Researcher: The target is a YbaB/EbfC family DNA-binding protein from Gordonia: MLAELDRQRTELDRAATALSTLTSRALSTDRLVSVTVNARGLLVDVTIEPLALRRYRADQLAALLTGLSGQADEALRRQRESILRAAADPEPTLADVRDGSGRGDDV

The starting design is a 93-residue minibinder: KTYRIDFEKIINVVIEAFEEDSTLTGKGLKKIIKDQLKGQLAGYLAKGEISEDEMKEFVEVMAGVAKEEVLKALEDDDTPLAKALKKALKAMN

Predicted structure:
């Protein structure tokens, strides 16, 4: 019991740290534009190849940035779920081990 | 060579400017954002990697993106100052 509580506390601390430092990056299919979002989903960095400014009108570039931000947010959501799932993994119970003996003996 | 825009700096500059002068309007905030963007892109203009007309159009569109990022950064901040800043940003065309 004490060891399990220590393990749960350690996993929660690890999850909190990982969540606070999480970033996610999305790259356009033509590789000309990338965005990075932070743990709050805020756009913190944008990189643009010079060719992108000649290929896209300004409104098309804004739409591309919005789409990439959504992709990065989606990837961030998946990463956040994975961290939380790892921290919240249930341990097997004794009930799971004792299940089914004698009552299901019929063929 | 890639163009790089530091949106985190833009968010911080806008918030700090409004803390210094809470009478700033959407027009004033837009100018602050555009000046920051122009400053970050100035090296590319000097090298001929972006034209002046391309820069003007790009800065205008990026100012709208930056506005939305500042609003997102203040989303959970309900202090009177943050509320006033959000109102001023929403009035930014």

How does it sit?

Modeller: Every structure and binding change here is a computed prediction, not a laboratory observation. The binder's Tyr3 and Ile5 form backbone hydrogen bonds with target Ile48 and Val46, pairing two strands, while binder Arg4 makes a salt bridge with target Asp45. From the binder's first helix, Phe7 rests against target Leu43, Val44 and Val46. Its third helix covers a largely hydrophobic surface that includes target Leu42, Leu43, Leu53, Leu61 and Leu65.

Researcher: I only have budget for variants that improve binding. Does Thr2Ala+Ile50Val qualify?

Modeller: It qualifies; predicted binding goes up. Binder Ala2 lies against target Glu49 as threonine did, while Val50 only grazes target Leu53, where isoleucine packed. These contacts don't explain the gain, and neither substitution can be credited alone. The pair becomes the incumbent, the design on which the next variant is built.

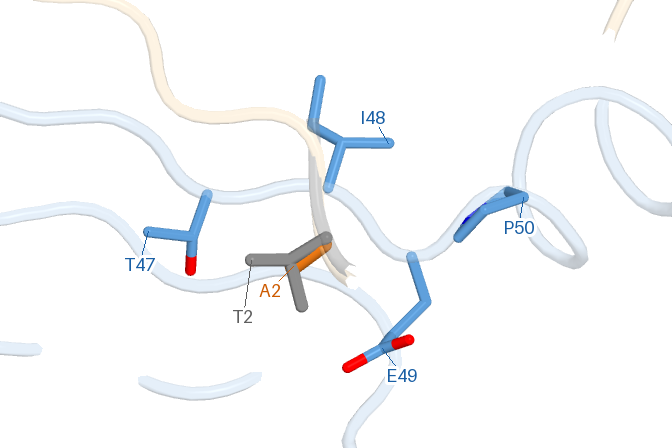
Thr2Ala near target Thr47, Ile48, Glu49 and Pro50, with the old side chain gray, the new one orange and target residues blue. Here and below, any dashes link polar atoms that lie close in one sampled model; only those that persist from model to model count as bonds in the text.

Researcher: Which direction does binding move with Val50Tyr?

Modeller: Nowhere; the prediction stays about flat. From its binder loop, the tyrosine hydrogen-bonds to the backbone of target Pro50 and leans on target Arg54, which valine hardly reached. The added contacts bring no clear benefit, so Val50 stays.

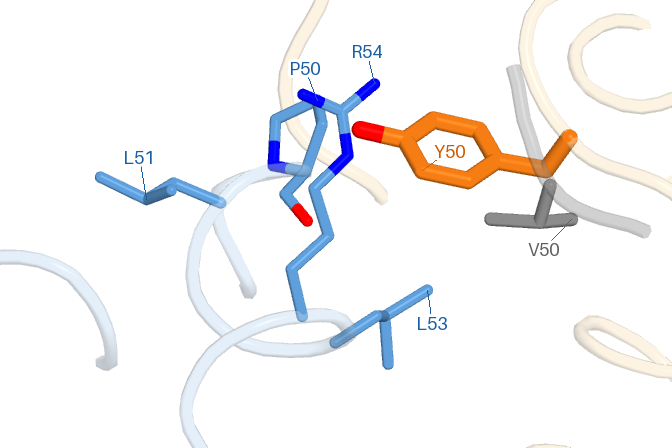
Val50Tyr beside target Pro50, Leu53 and Arg54.

Researcher: Claim: Ile5Ala+Glu69Phe and the incumbent bind about equally. True or false?

Modeller: False; the variant is predicted to bind far worse and is dropped. Ala5 keeps the strand's bond to target Val46. In the third helix, Phe69 touches target Leu43 and Ser69 but cannot make glutamate's hydrogen bond to the Leu43 backbone. Among other losses, binder Phe7 gives up a backbone bond to target Val44. Either substitution could be responsible.

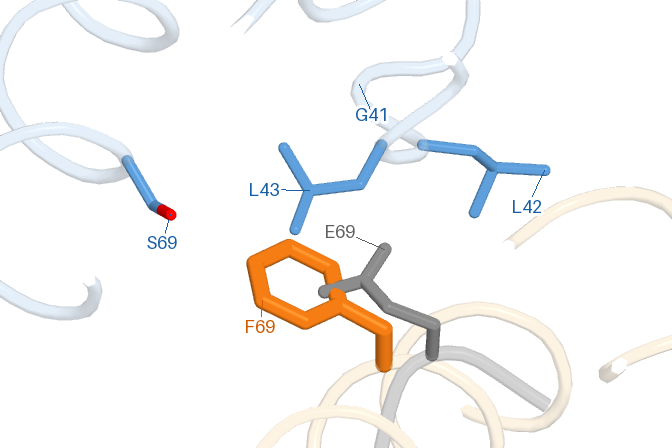
Glu69Phe with target Gly41, Leu42, Leu43 and Ser69.

Researcher: If you tried Glu8Phe+Glu69Tyr, what would you anticipate?

Modeller: A large decline in computed binding, so neither is kept. Phe8, in the first helix, gains packing against target Leu42 and Val44. Tyr69 hydrogen-bonds to target Ser69 instead of the Leu43 backbone, and binder Phe7 again loses its bond to target Val44. The new contacts apparently cannot replace those bonds.

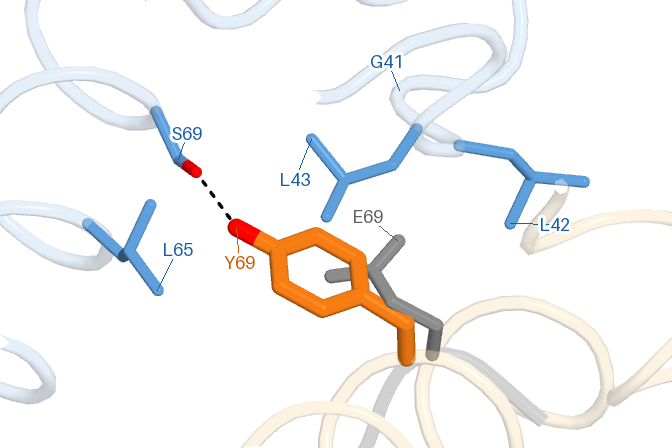
Glu69Tyr among target Leu42, Leu43, Leu65 and Ser69.

Researcher: How would Arg4Ile+Glu69Ile change engagement with the target?

Modeller: It greatly weakens modelled engagement, and the incumbent stands. Ile4 loses the salt bridge to target Asp45, while Ile69 still touches target Leu43 but no longer bonds to its backbone. Binder Lys72 also loses its hydrogen bond to target Gly41. Both substitutions remove polar partners, so both may contribute.

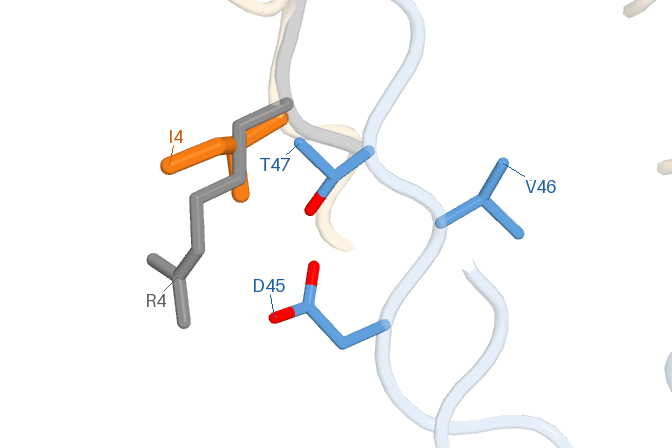
Arg4Ile opposite target Asp45, Val46 and Thr47.

Researcher: Does Phe58Ile+Lys72Arg make the binder less effective?

Modeller: No; it is predicted to be about equally effective, and the incumbent is unchanged. In the third helix, Ile58 retains contact with target Leu53 but gives up the ring's packing against Ile48 and Leu61. Arg72 stays against target Leu42 without lysine's bond to Gly41. Those contacts seem dispensable in this combination.

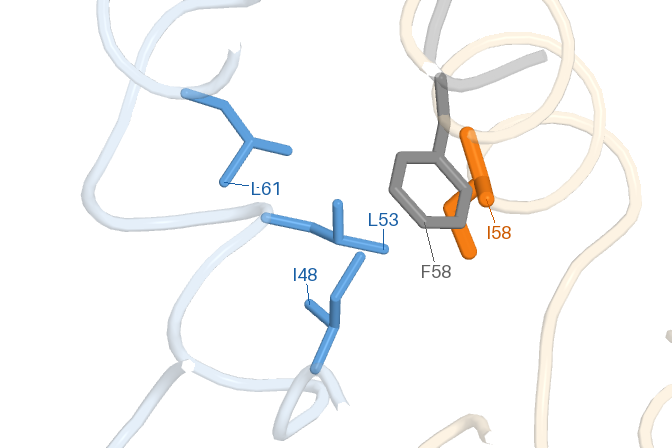
Phe58Ile facing target Ile48, Leu53 and Leu61.

Researcher: Does Ile5Leu qualify for my improvements-only budget?

Modeller: It doesn't; expected binding is flat, so Ile5 remains. Both residues bond to target Val46 through the backbone, which may be why a similar hydrophobic side chain serves equally well.

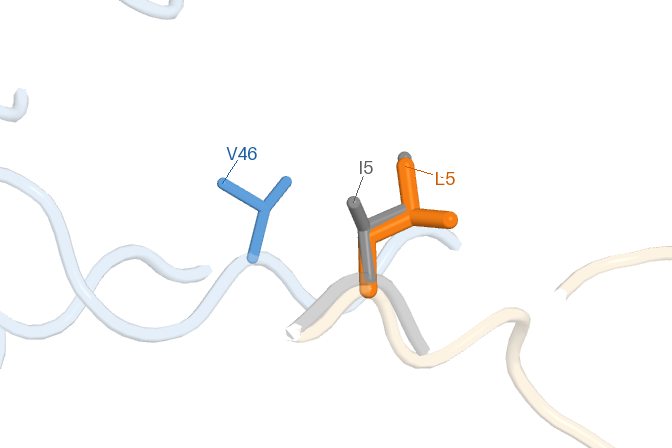
Ile5Leu next to target Val46.

Researcher: Which way does binding move with Arg4Lys+Glu69Ile?

Modeller: Sharply downward in the prediction, so the pair is set aside. Lys4 keeps a positive charge and touches target Asp45, but forms no salt bridge. The hydrogen bonds from binder positions 69 and 72 to the target backbone disappear again. Every round replacing Glu69 has fared far worse, which implicates it, although it has never changed alone.

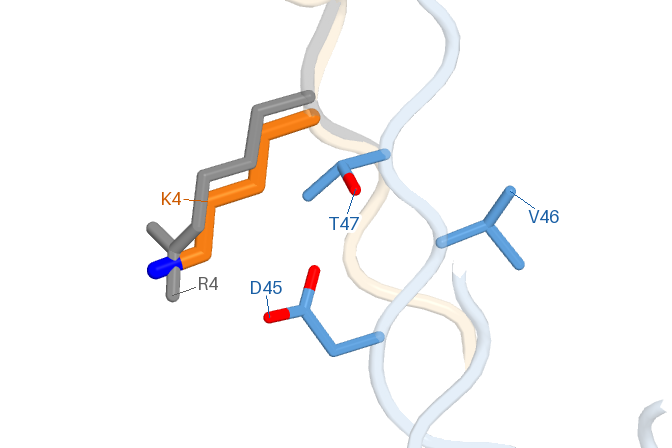
Arg4Lys alongside target Asp45, Val46 and Thr47.

Researcher: True or false: Lys1Ser+Phe58Leu binds about as well as the incumbent.

Modeller: False; it is predicted to bind better and becomes the incumbent. Ser1, like the lysine, only brushes target Glu49 and Pro50. Leu58 sits lightly against target Ile48, Leu53 and Leu61, where phenylalanine packed. The contacts offer no clear reason for the gain, and the two effects cannot be separated.

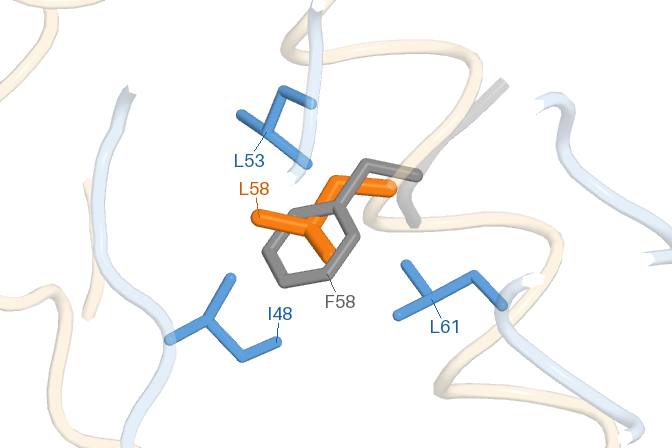
Phe58Leu near target Ile48, Leu53 and Leu61.

Researcher: What outcome would you anticipate from Arg4Gly?

Modeller: A decline in predicted binding, so Arg4 stays. Glycine removes both the packing and the salt bridge with target Asp45. Its flexibility may also make the binder's strand less stable.

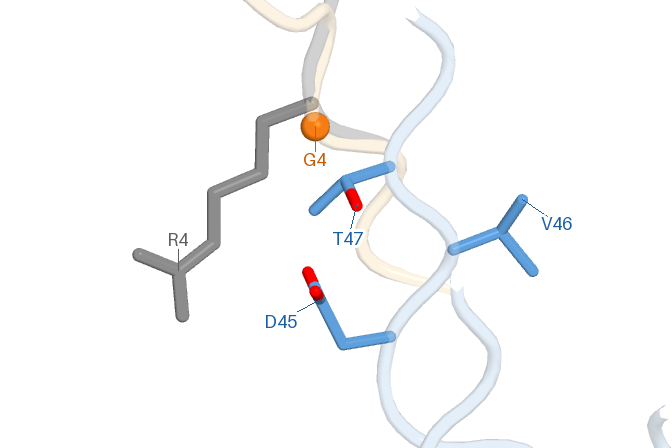
Arg4Gly across from target Asp45, Val46 and Thr47.

Researcher: How would Ala2Gly+Ala73Thr change engagement?

Modeller: It weakens computed engagement, and both alanines are retained. Gly2 loses the packing against target Glu49. In the third helix, Thr73 still meets target Leu42 but lacks the hydrogen bond from alanine's backbone to target Arg40. Either loss might matter.

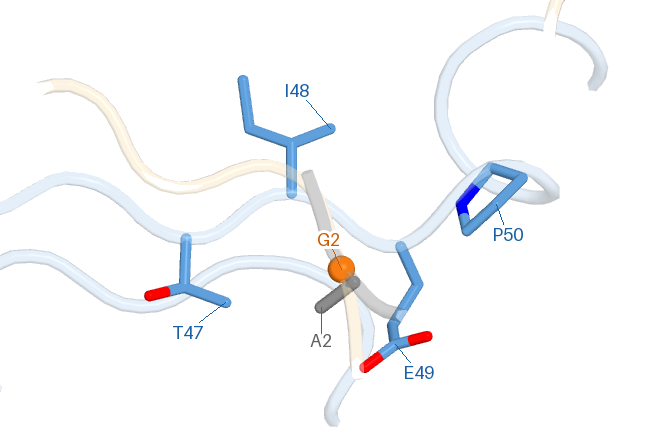
Ala2Gly beside target Thr47, Ile48, Glu49 and Pro50.

Researcher: Does Phe7Trp render the binder less effective?

Modeller: Yes, far less effective by prediction, and it is not adopted. Tryptophan keeps the contacts with target Leu43, Val44 and Val46, including the backbone bond, and adds Asp45. No lost contact explains the drop, though the larger ring may fit poorly so close to the target's strand.

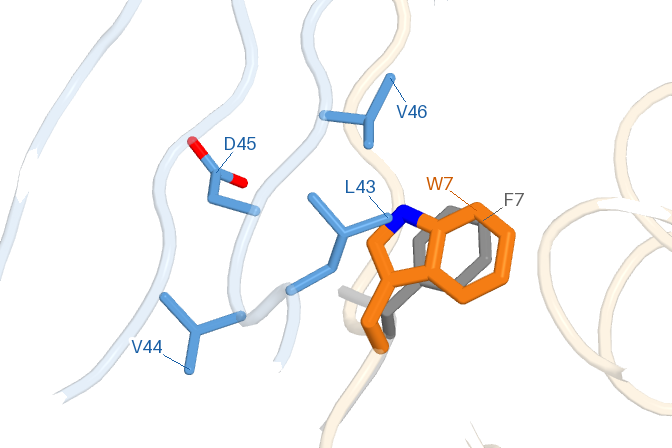
Phe7Trp with target Leu43, Val44, Asp45 and Val46.

Researcher: Would Arg4His+Glu75Lys earn a place in my budget?

Modeller: It wouldn't; modelled binding is flat, and the incumbent holds. His4 trades the salt bridge for a hydrogen bond to target Asp45 and rests against Thr47. Binder position 75, in the third helix, has no lasting target contact either way. This suggests a hydrogen bond to Asp45 can stand in for the charge pair.

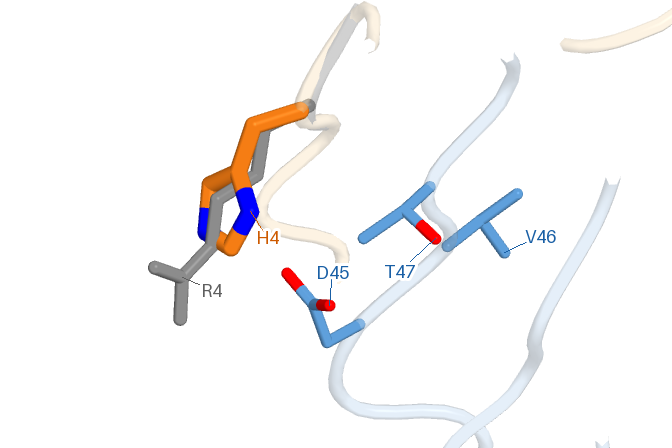
Arg4His facing target Asp45, Val46 and Thr47.

Researcher: In which direction does Phe7Leu move binding?

Modeller: Upward, as predicted, making this the incumbent. Leu7 keeps the packing against target Leu43 and Val44 and the backbone bond to Val44, but relinquishes Val46. Binder Met62 shifts from target Leu65 onto Val46, and binder Arg4 gains contact with target Thr47. A smaller hydrophobic side chain may let its neighbours settle more comfortably.

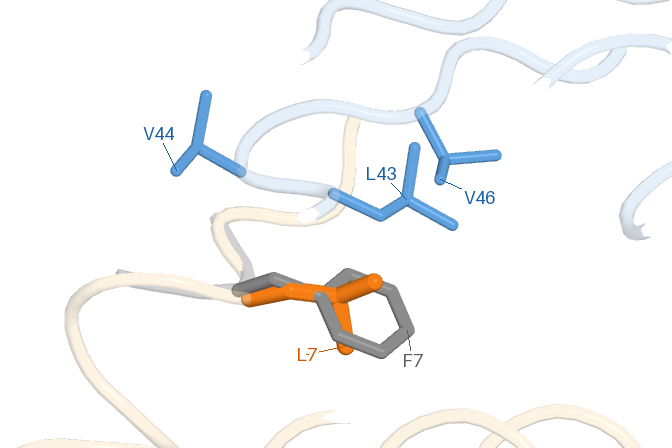
Phe7Leu beside target Leu43, Val44 and Val46.

Researcher: Claim: Leu7Lys and the incumbent bind about equally. True or false?

Modeller: False; its expected binding is far worse, so leucine stays. Lysine reaches target Leu43, Val44 and Val46 and keeps its own backbone bond, but neighbouring binder Glu8 loses one to Val44. Placing a charge among these nonpolar side chains is probably costly.

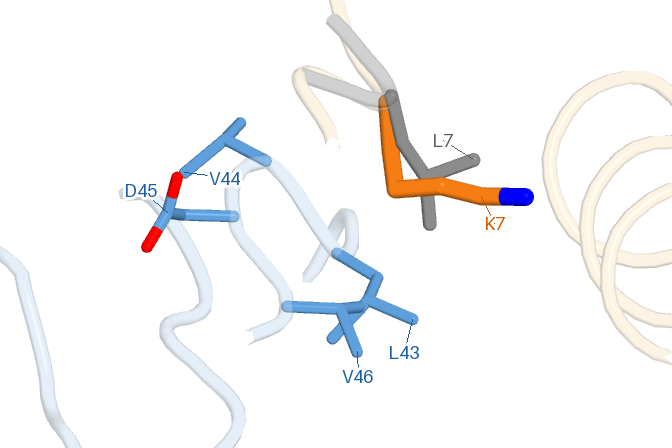
Leu7Lys among target Leu43, Val44, Asp45 and Val46.

Researcher: If you tried Leu7Arg, what would you expect?

Modeller: A steep decline in predicted binding, leaving the incumbent in place. Arginine lies against target Leu43 and Val46, but binder positions 7 and 8 both lose their backbone bonds to target Val44. Charge and bulk together seem ill suited to this patch.

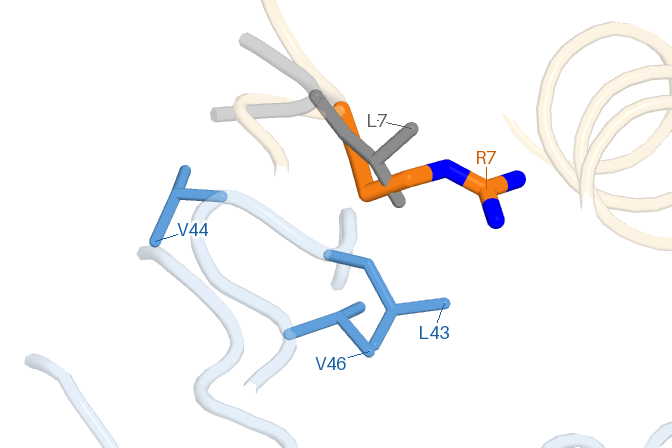
Leu7Arg near target Leu43, Val44 and Val46.

Researcher: Which design is best overall?

Modeller: The one carrying Lys1Ser+Thr2Ala+Phe7Leu+Ile50Val+Phe58Leu: SAYRIDLEKIINVVIEAFEEDSTLTGKGLKKIIKDQLKGQLAGYLAKGEVSEDEMKELVEVMAGVAKEEVLKALEDDDTPLAKALKKALKAMN

It is predicted to bind far better than the start, with a confidently modelled interface.

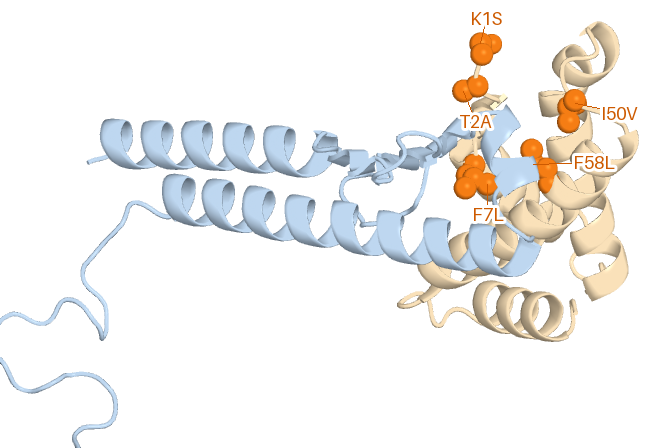
The whole final complex, with the target pale blue, the binder pale orange and side chains that differ from the start as orange spheres.

Researcher: What does this target want from a binder?

Modeller: The predictions favor backbone pairing with target Val44, Val46 and Ile48, supplied by binder Tyr3, Ile5, Leu7 and Glu8. Position 7 shows the clearest side-chain preference, for a moderately sized hydrophobic residue: leucine beats phenylalanine, while tryptophan, lysine and arginine fare far worse. Position 5 accepts isoleucine or leucine. Position 4 appears to need a polar partner for target Asp45, such as arginine or histidine, and suffers with glycine.

Along the binder's third helix, they favor keeping Glu69, which hydrogen-bonds to the backbone of target Leu43, and avoiding aromatic or aliphatic replacements, though that evidence comes from paired substitutions. Binder Leu58, Val61 and Met62 provide nonpolar cover for target Leu53, Leu61 and Val46, with no ring needed at position 58. The binder's alanines at 2 and 73 are preferred to glycine and threonine together. Extra contacts alone are a poor guide, especially when they come at the expense of hydrogen bonds to the target's backbone.